Editing a helical minibinder against a nuclease associated modular domain-containing protein

Our target is a nuclease associated modular domain-containing protein, or possibly one domain of it: MRVKIVKSPDRKKKFRAILEDGRTVDFGASGYSDYTKHKNPSRMRSYVLRHGGRVPKRTIAERDPERIHKMMLDVTSSDKEDWKKSGIDGAGFWSRWYLWGHPTFEGAKKIISKKFGLSFV

Our starting design is a minibinder of 91 residues: NKKEMDLLYELLKTAYQAEEVMYEMQEPGISKESAKEFASLAKEFKKLKKKAKELKEEAEEPDEEIEDILKYALKKFKEIKEKAEKLLEKQ

The site is mostly helical and rich in positive charge. The target presents R43, R45, R50, K57 and R63, with S46, L49 and I60 among them and Y32 on a nearby loop. The binder lays its first helix across this surface, while its second and third helices reach the target's R50 and R63, respectively. Every structure and outcome here is a computational prediction, and none comes from an assay. We compare each variant with the baseline, meaning the best design so far, and every edit is to the binder.

We begin with V21I+E27D, and the complex is predicted to form more readily. In the first helix, I21 rests against the target's R50 as valine did, with an extra methyl group. In the following loop, the shorter D27 gives up glutamate's contact with the target's Y32 and only grazes G31. Meanwhile, the binder's E20 trades its packing against R50 for a salt bridge with R43. We cannot tell which edit brings the gain, and both go into the new baseline.

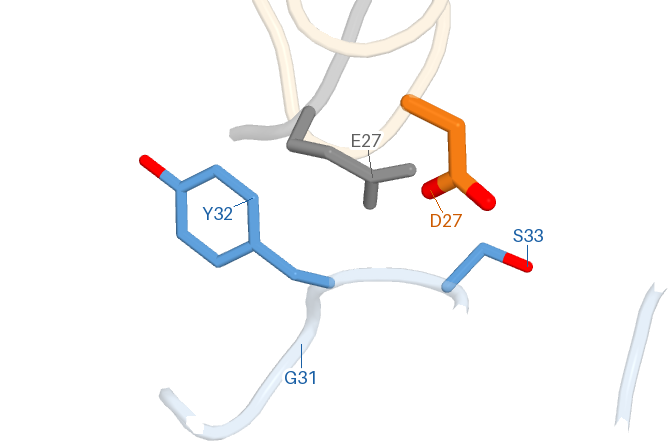
E27D beside the target's G31, Y32 and S33, with the old side chain in gray, the new one in orange and target residues in blue. In every panel, a dashed line is a polar contact in that particular model; the text follows the consensus of the predictions, so the two can differ.

After K13Y, the modelled interface is far less stable. The lysine, on the first helix, lies against the target's L49, and with tyrosine there the binder has no reliable placement. Perhaps a slim, flexible chain fits where a rigid ring cannot, though we have no new contacts to confirm that. We keep the lysine.

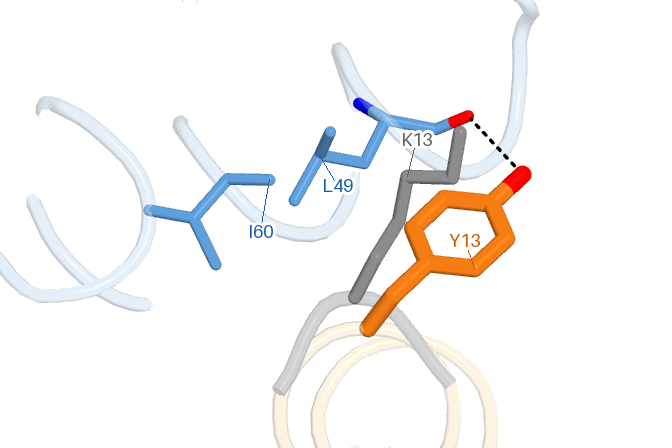
K13Y with the target's L49 and I60.

K13I+Y23D is predicted to reduce affinity sharply, and no dependable complex emerges. Isoleucine puts a branched side chain where lysine met the target's L49. Aspartate removes the ring that, further along the same helix, lies against the target's R43. An acid might seem a natural partner for arginine, but it offers little of tyrosine's broad surface. Either edit could be responsible, and neither is kept.

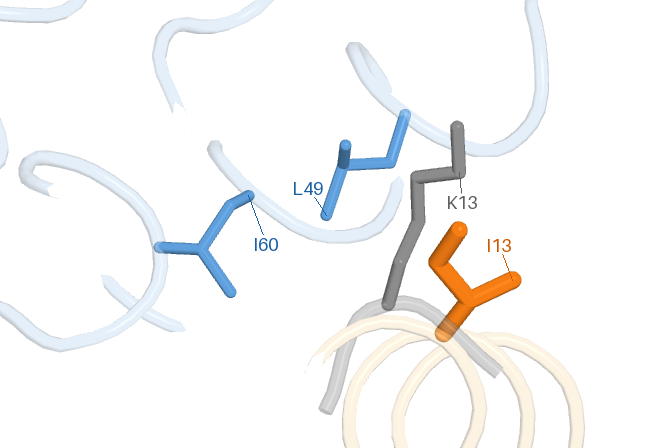
K13I with the target's L49 and I60.

E19L+E37L renders the binder much less potent in the prediction, leaving its position on the target uncertain. In the baseline, E19 just brushes the target's S42 and S46, while E37, on the second helix, forms a salt bridge with R50. Leucine can make neither hydrogen bonds nor salt bridges with its side chain. Losing both acids beside a basic surface may be the trouble, but we cannot separate their effects. Both glutamates stay.

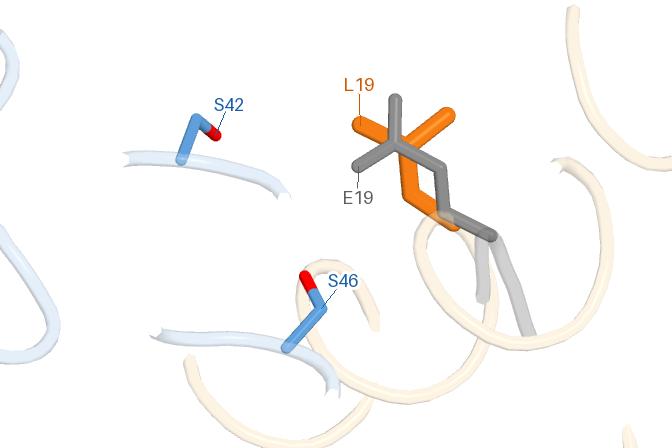
E19L, laid onto the earlier design's pose, with the target's S42 and S46.

With D6M+E20K, the complex is expected to form far less readily, and the model finds no convincing arrangement. Both positions are on the first helix, where D6 pairs with the target's K57, and E20 pairs with R43 while touching S46. Methionine removes one negative charge, and lysine reverses the other close to the target's R43 and R50. Repulsion is a reasonable suspicion, although the pair does not isolate it. The baseline stands.

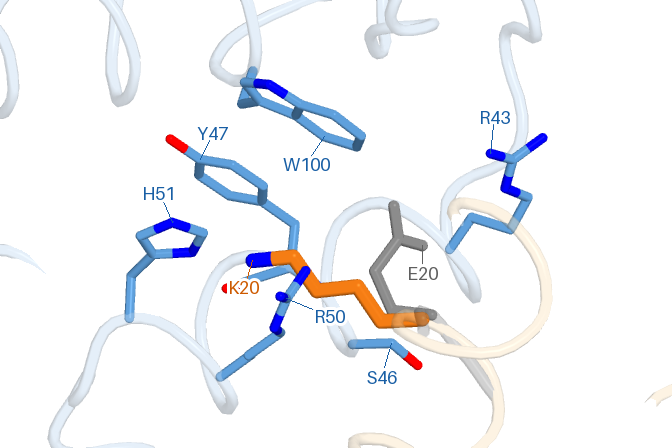
E20K, laid onto the earlier design's pose, with the target's R43, S46, Y47, R50, H51 and W100.

The computed interface after Y16D is much less stable. This tyrosine sits in the middle of the first helix, nestled among the target's R45, S46, L49 and I60. It hydrogen-bonds to R45 and to the backbone of I60, and a backbone hydrogen bond also links it to S46. Aspartate is too short to span that patch and brings charge toward hydrophobic side chains. The binder no longer docks with any certainty, which suggests that Y16 is an anchor. We retain it.

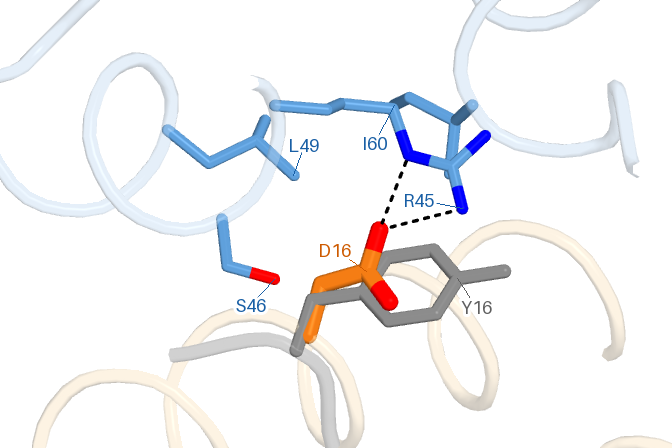
Y16D with the target's R45, S46, L49 and I60.

D6L is roughly neutral for predicted affinity. The salt bridge to the target's K57 disappears, and leucine leans against that lysine instead. Lysine has a hydrocarbon stem as well as a charged tip, so nonpolar contact may compensate, or the bridge may contribute little to begin with. Without a gain, we stay with D6.

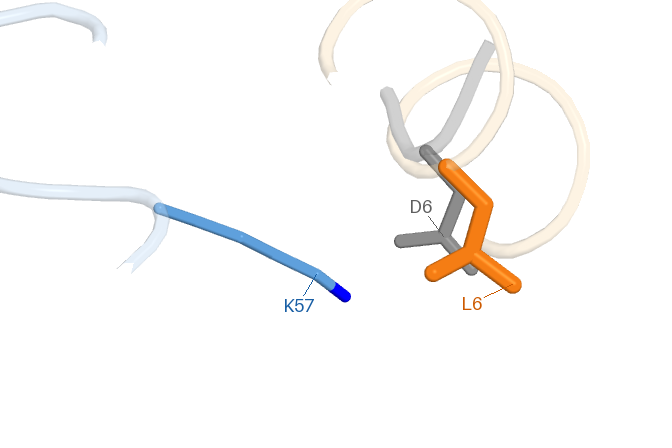
D6L with the target's K57.

Y9E makes the binder less potent in the model. One helical turn beyond position 6, the tyrosine covers the target's K57 and I60. Glutamate still touches K57, but it loses I60 and forms no salt bridge in return. The binder's E20 regains contact with R50, which does not offset the loss. Covering nonpolar surface seems more useful here than offering an opposite charge, and Y9 remains.

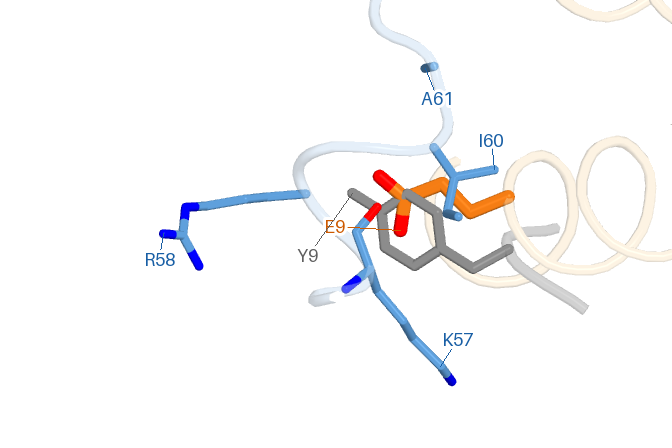
Y9E with the target's K57, R58, I60 and A61.

Upon Y23G, the complex is predicted to form far less readily, with no trustworthy binding geometry. Glycine removes the ring that lies against the target's R43, and it also tends to destabilize helices. Position 23 therefore matters on its own. Lost contact with R43 could explain both this result and the earlier variant containing Y23D, although a weakened helix may contribute too. We keep the tyrosine.

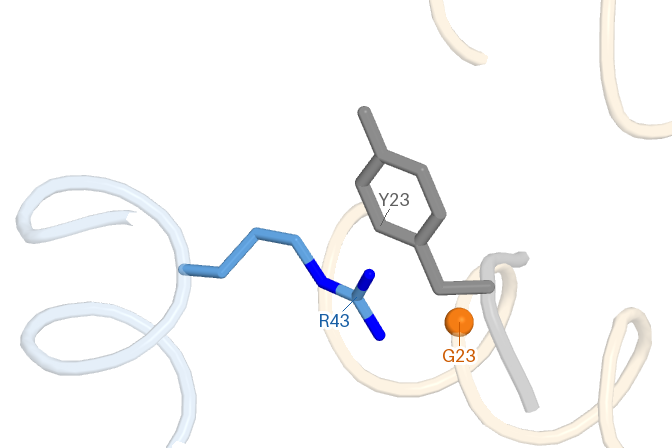
Y23G with the target's R43.

Following E19P, the modelled interface is far less stable, and the binder's placement becomes unreliable. The glutamate has only a light touch on the target's S42 and S46, so lost contact hardly accounts for an effect this large. Proline lacks the backbone NH that a helix needs, and it probably distorts the stretch between the binder's Y16 and Y23. That would not explain the earlier variant containing E19L, so the value of the acid itself remains open. E19 stays.

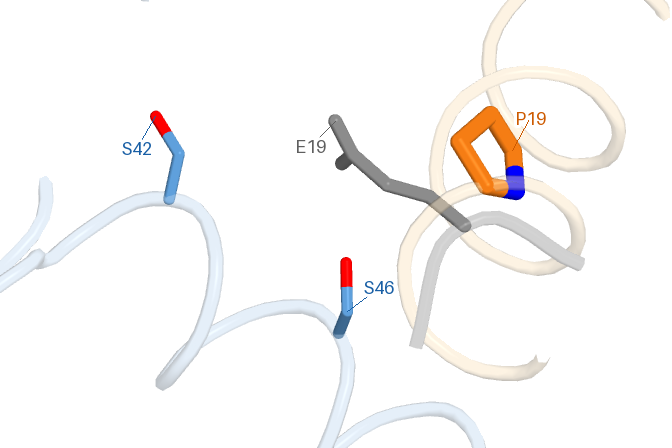
E19P with the target's S42 and S46.

E24Y is an affinity-reducing change in the prediction. Near the end of the first helix, glutamate touches the target's Y32 and forms a salt bridge with R50. Tyrosine contacts both residues but cannot supply the charge. The neighbouring loop also changes its contacts, with the binder's I30 meeting Y32 in place of P28. Here the charge pair appears to be worth more than an aromatic ring, so we hold on to E24.

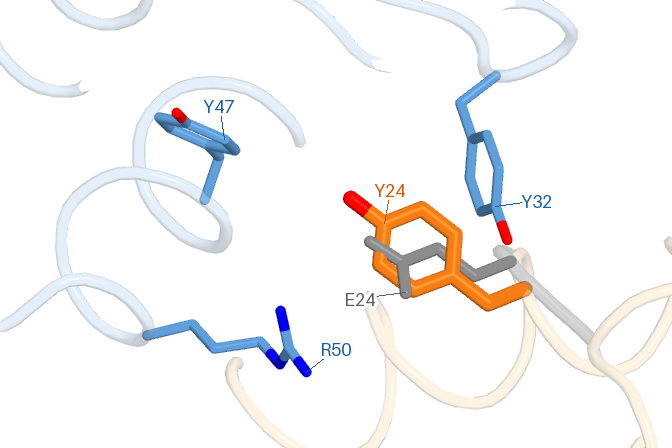
E24Y with the target's Y32, Y47 and R50.

Y16E+E20R leaves the binder far less potent by prediction, without a credible docked structure. Glutamate removes the ring that spans the target's R45, S46, L49 and I60, while arginine puts positive charge where E20 paired with R43. Given Y16D, losing the ring may be enough, so we learn little about arginine at position 20 by itself. Neither edit goes forward.

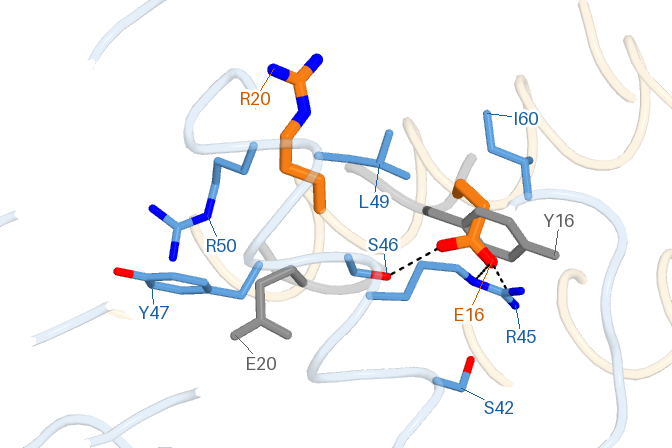
Y16E+E20R with the target's S42, R45, S46, Y47, L49, R50 and I60.

With E37K, the complex is expected to form about as readily as before. The second helix loses its salt bridge to the target's R50, and the lysine finds no lasting partner. The binder's Q17 and I21 also lose contact with R50, and the backbone hydrogen bond between its Y16 and the target's S46 goes. These losses do not explain the unchanged outcome, but the E37 bridge looks dispensable. That hints that E19L mattered in the earlier leucine pair, though leucine at 37 is never tested alone. The baseline is unchanged.

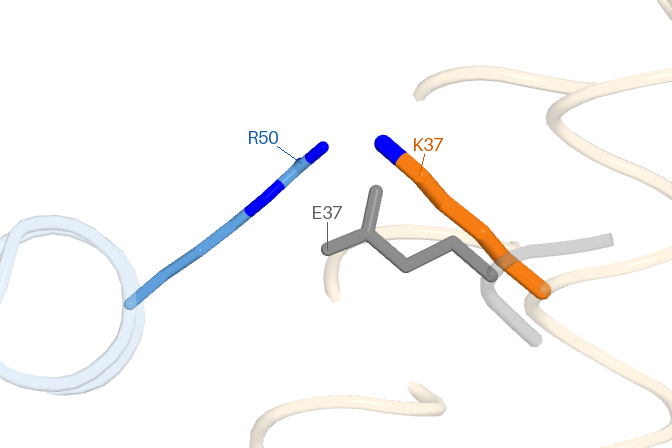
E37K with the target's R50.

The interface after D6E is, by computation, about as stable as before. The longer acid preserves the salt bridge with the target's K57 and also lies along its side chain. Aspartate, leucine and glutamate all fare similarly, so this position near the start of the helix seems tolerant. We carry on with D6.

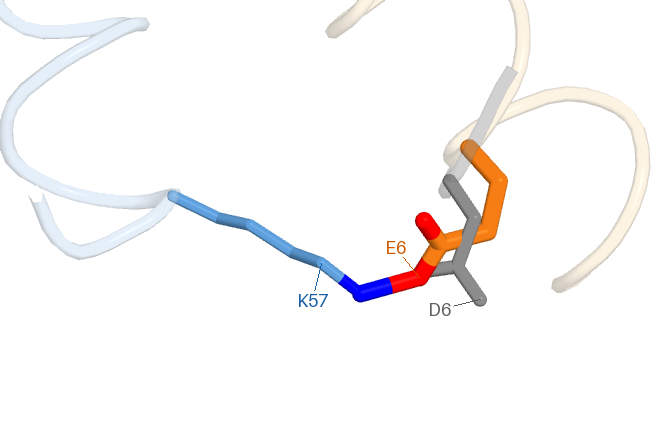
D6E with the target's K57.

I21A+Y23V brings a large drop in predicted affinity, and the model cannot settle on a complex. Both edits shrink side chains on the first helix: I21 rests against the target's R50, and Y23 against R43. The result fits the other variants that lose the Y23 ring, but we cannot say how much alanine at 21 contributes. Both edits are dropped.

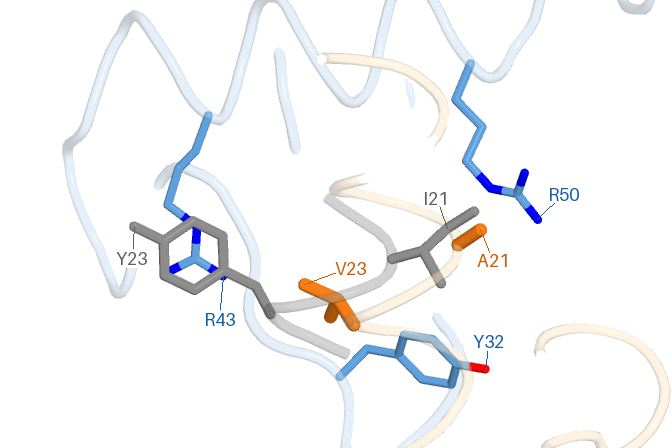
I21A+Y23V with the target's Y32, R43 and R50.

E20A renders the binder much more potent in the prediction. Glutamate pairs with the target's R43 and touches S46, whereas alanine gives up the salt bridge and sits against both S46 and R50. Nearby, the binder's E19 now rests against S46, and its E24 against R50. In exchange, Y16 loses its hydrogen bond to the backbone of the target's I60, and Q17 loses contact with R50.

Why might removing a salt bridge help? A small, helix-favoring residue may let the surfaces fit more closely without the cost of partly burying a charge. A preference for small size would also fit the variants with lysine or arginine here, although each carried another edit. E20A joins the baseline.

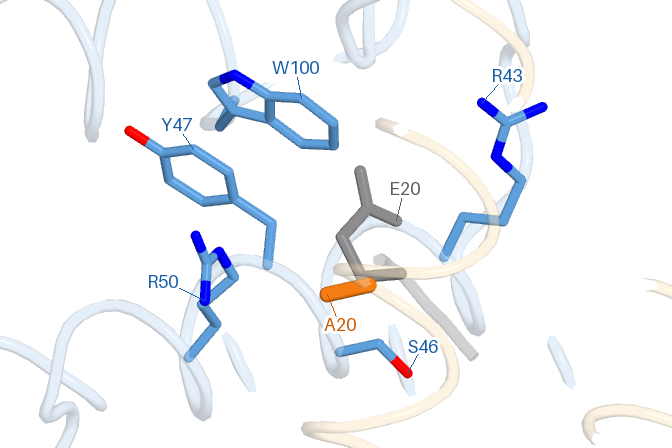
E20A with the target's R43, S46, Y47, R50 and W100.

Upon K53E+L88H, the complex is predicted to form about as readily as the baseline's. Position 53 is on the binder's second helix and position 88 on its third, and neither makes sustained contact with the target before or after. That distance from the interface plausibly explains why reversing a charge and replacing a hydrophobic side chain have so little effect. We adopt neither.

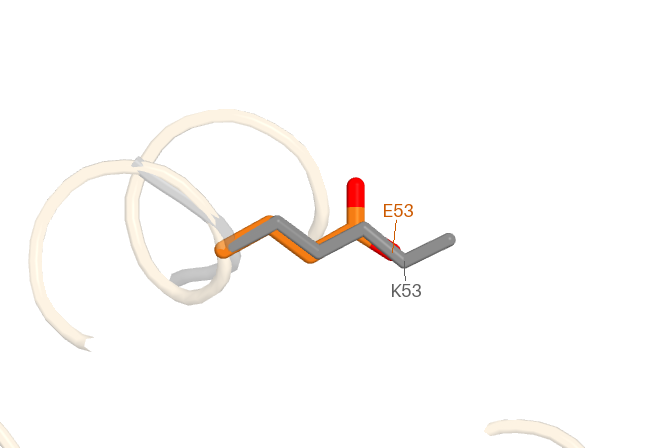
K53E, with no target residue close enough to be drawn.

The best design overall is V21I+E27D+E20A. It is predicted to bind far better than the starting design, and its interface is modelled with confidence. Its sequence is: NKKEMDLLYELLKTAYQAEAIMYEMQDPGISKESAKEFASLAKEFKKLKKKAKELKEEAEEPDEEIEDILKYALKKFKEIKEKAEKLLEKQ

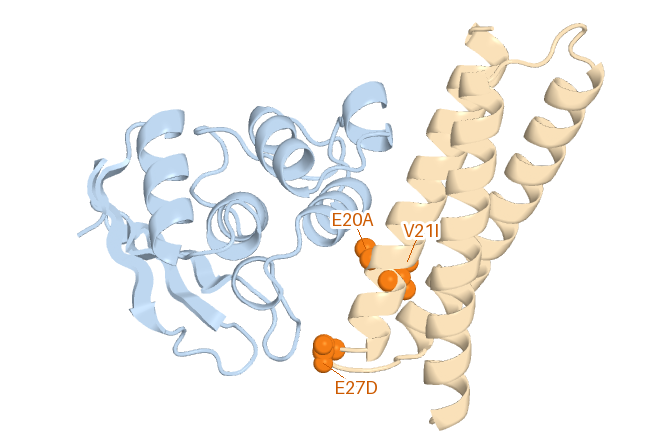
The whole final complex, with the target in pale blue, the binder in pale orange and the side chains that differ from the start as orange spheres.

So what does this target want? The predictions favor an unbroken first helix carrying tyrosines: Y16 across the target's R45, S46, L49 and I60, Y23 against R43, and Y9 against K57. They favor a small alanine at binder position 20, facing the target's S46 and R50, and an acid at 24 to pair with R50. Isoleucine at 21 and aspartate at 27 help as a pair, with their separate shares unknown. The binder's K13 and E19 are best left in place, while positions 6 and 37 tolerate the single edits tried. The binder's L12, Q17, P28, D68 and Y72 also touch the target, but remain untested.

The predictions argue against replacing those tyrosines with acids or small residues, against tyrosine at 13 or 24, and against proline within the contact helix. Positive charge at 20 is suspect too, though never tested alone. Basic as this surface is, the modelled gains do not come from adding negative charge: the best design keeps its aromatic contacts and a well-placed acid at 24, and gives up the acid at 20 for what looks like a closer fit.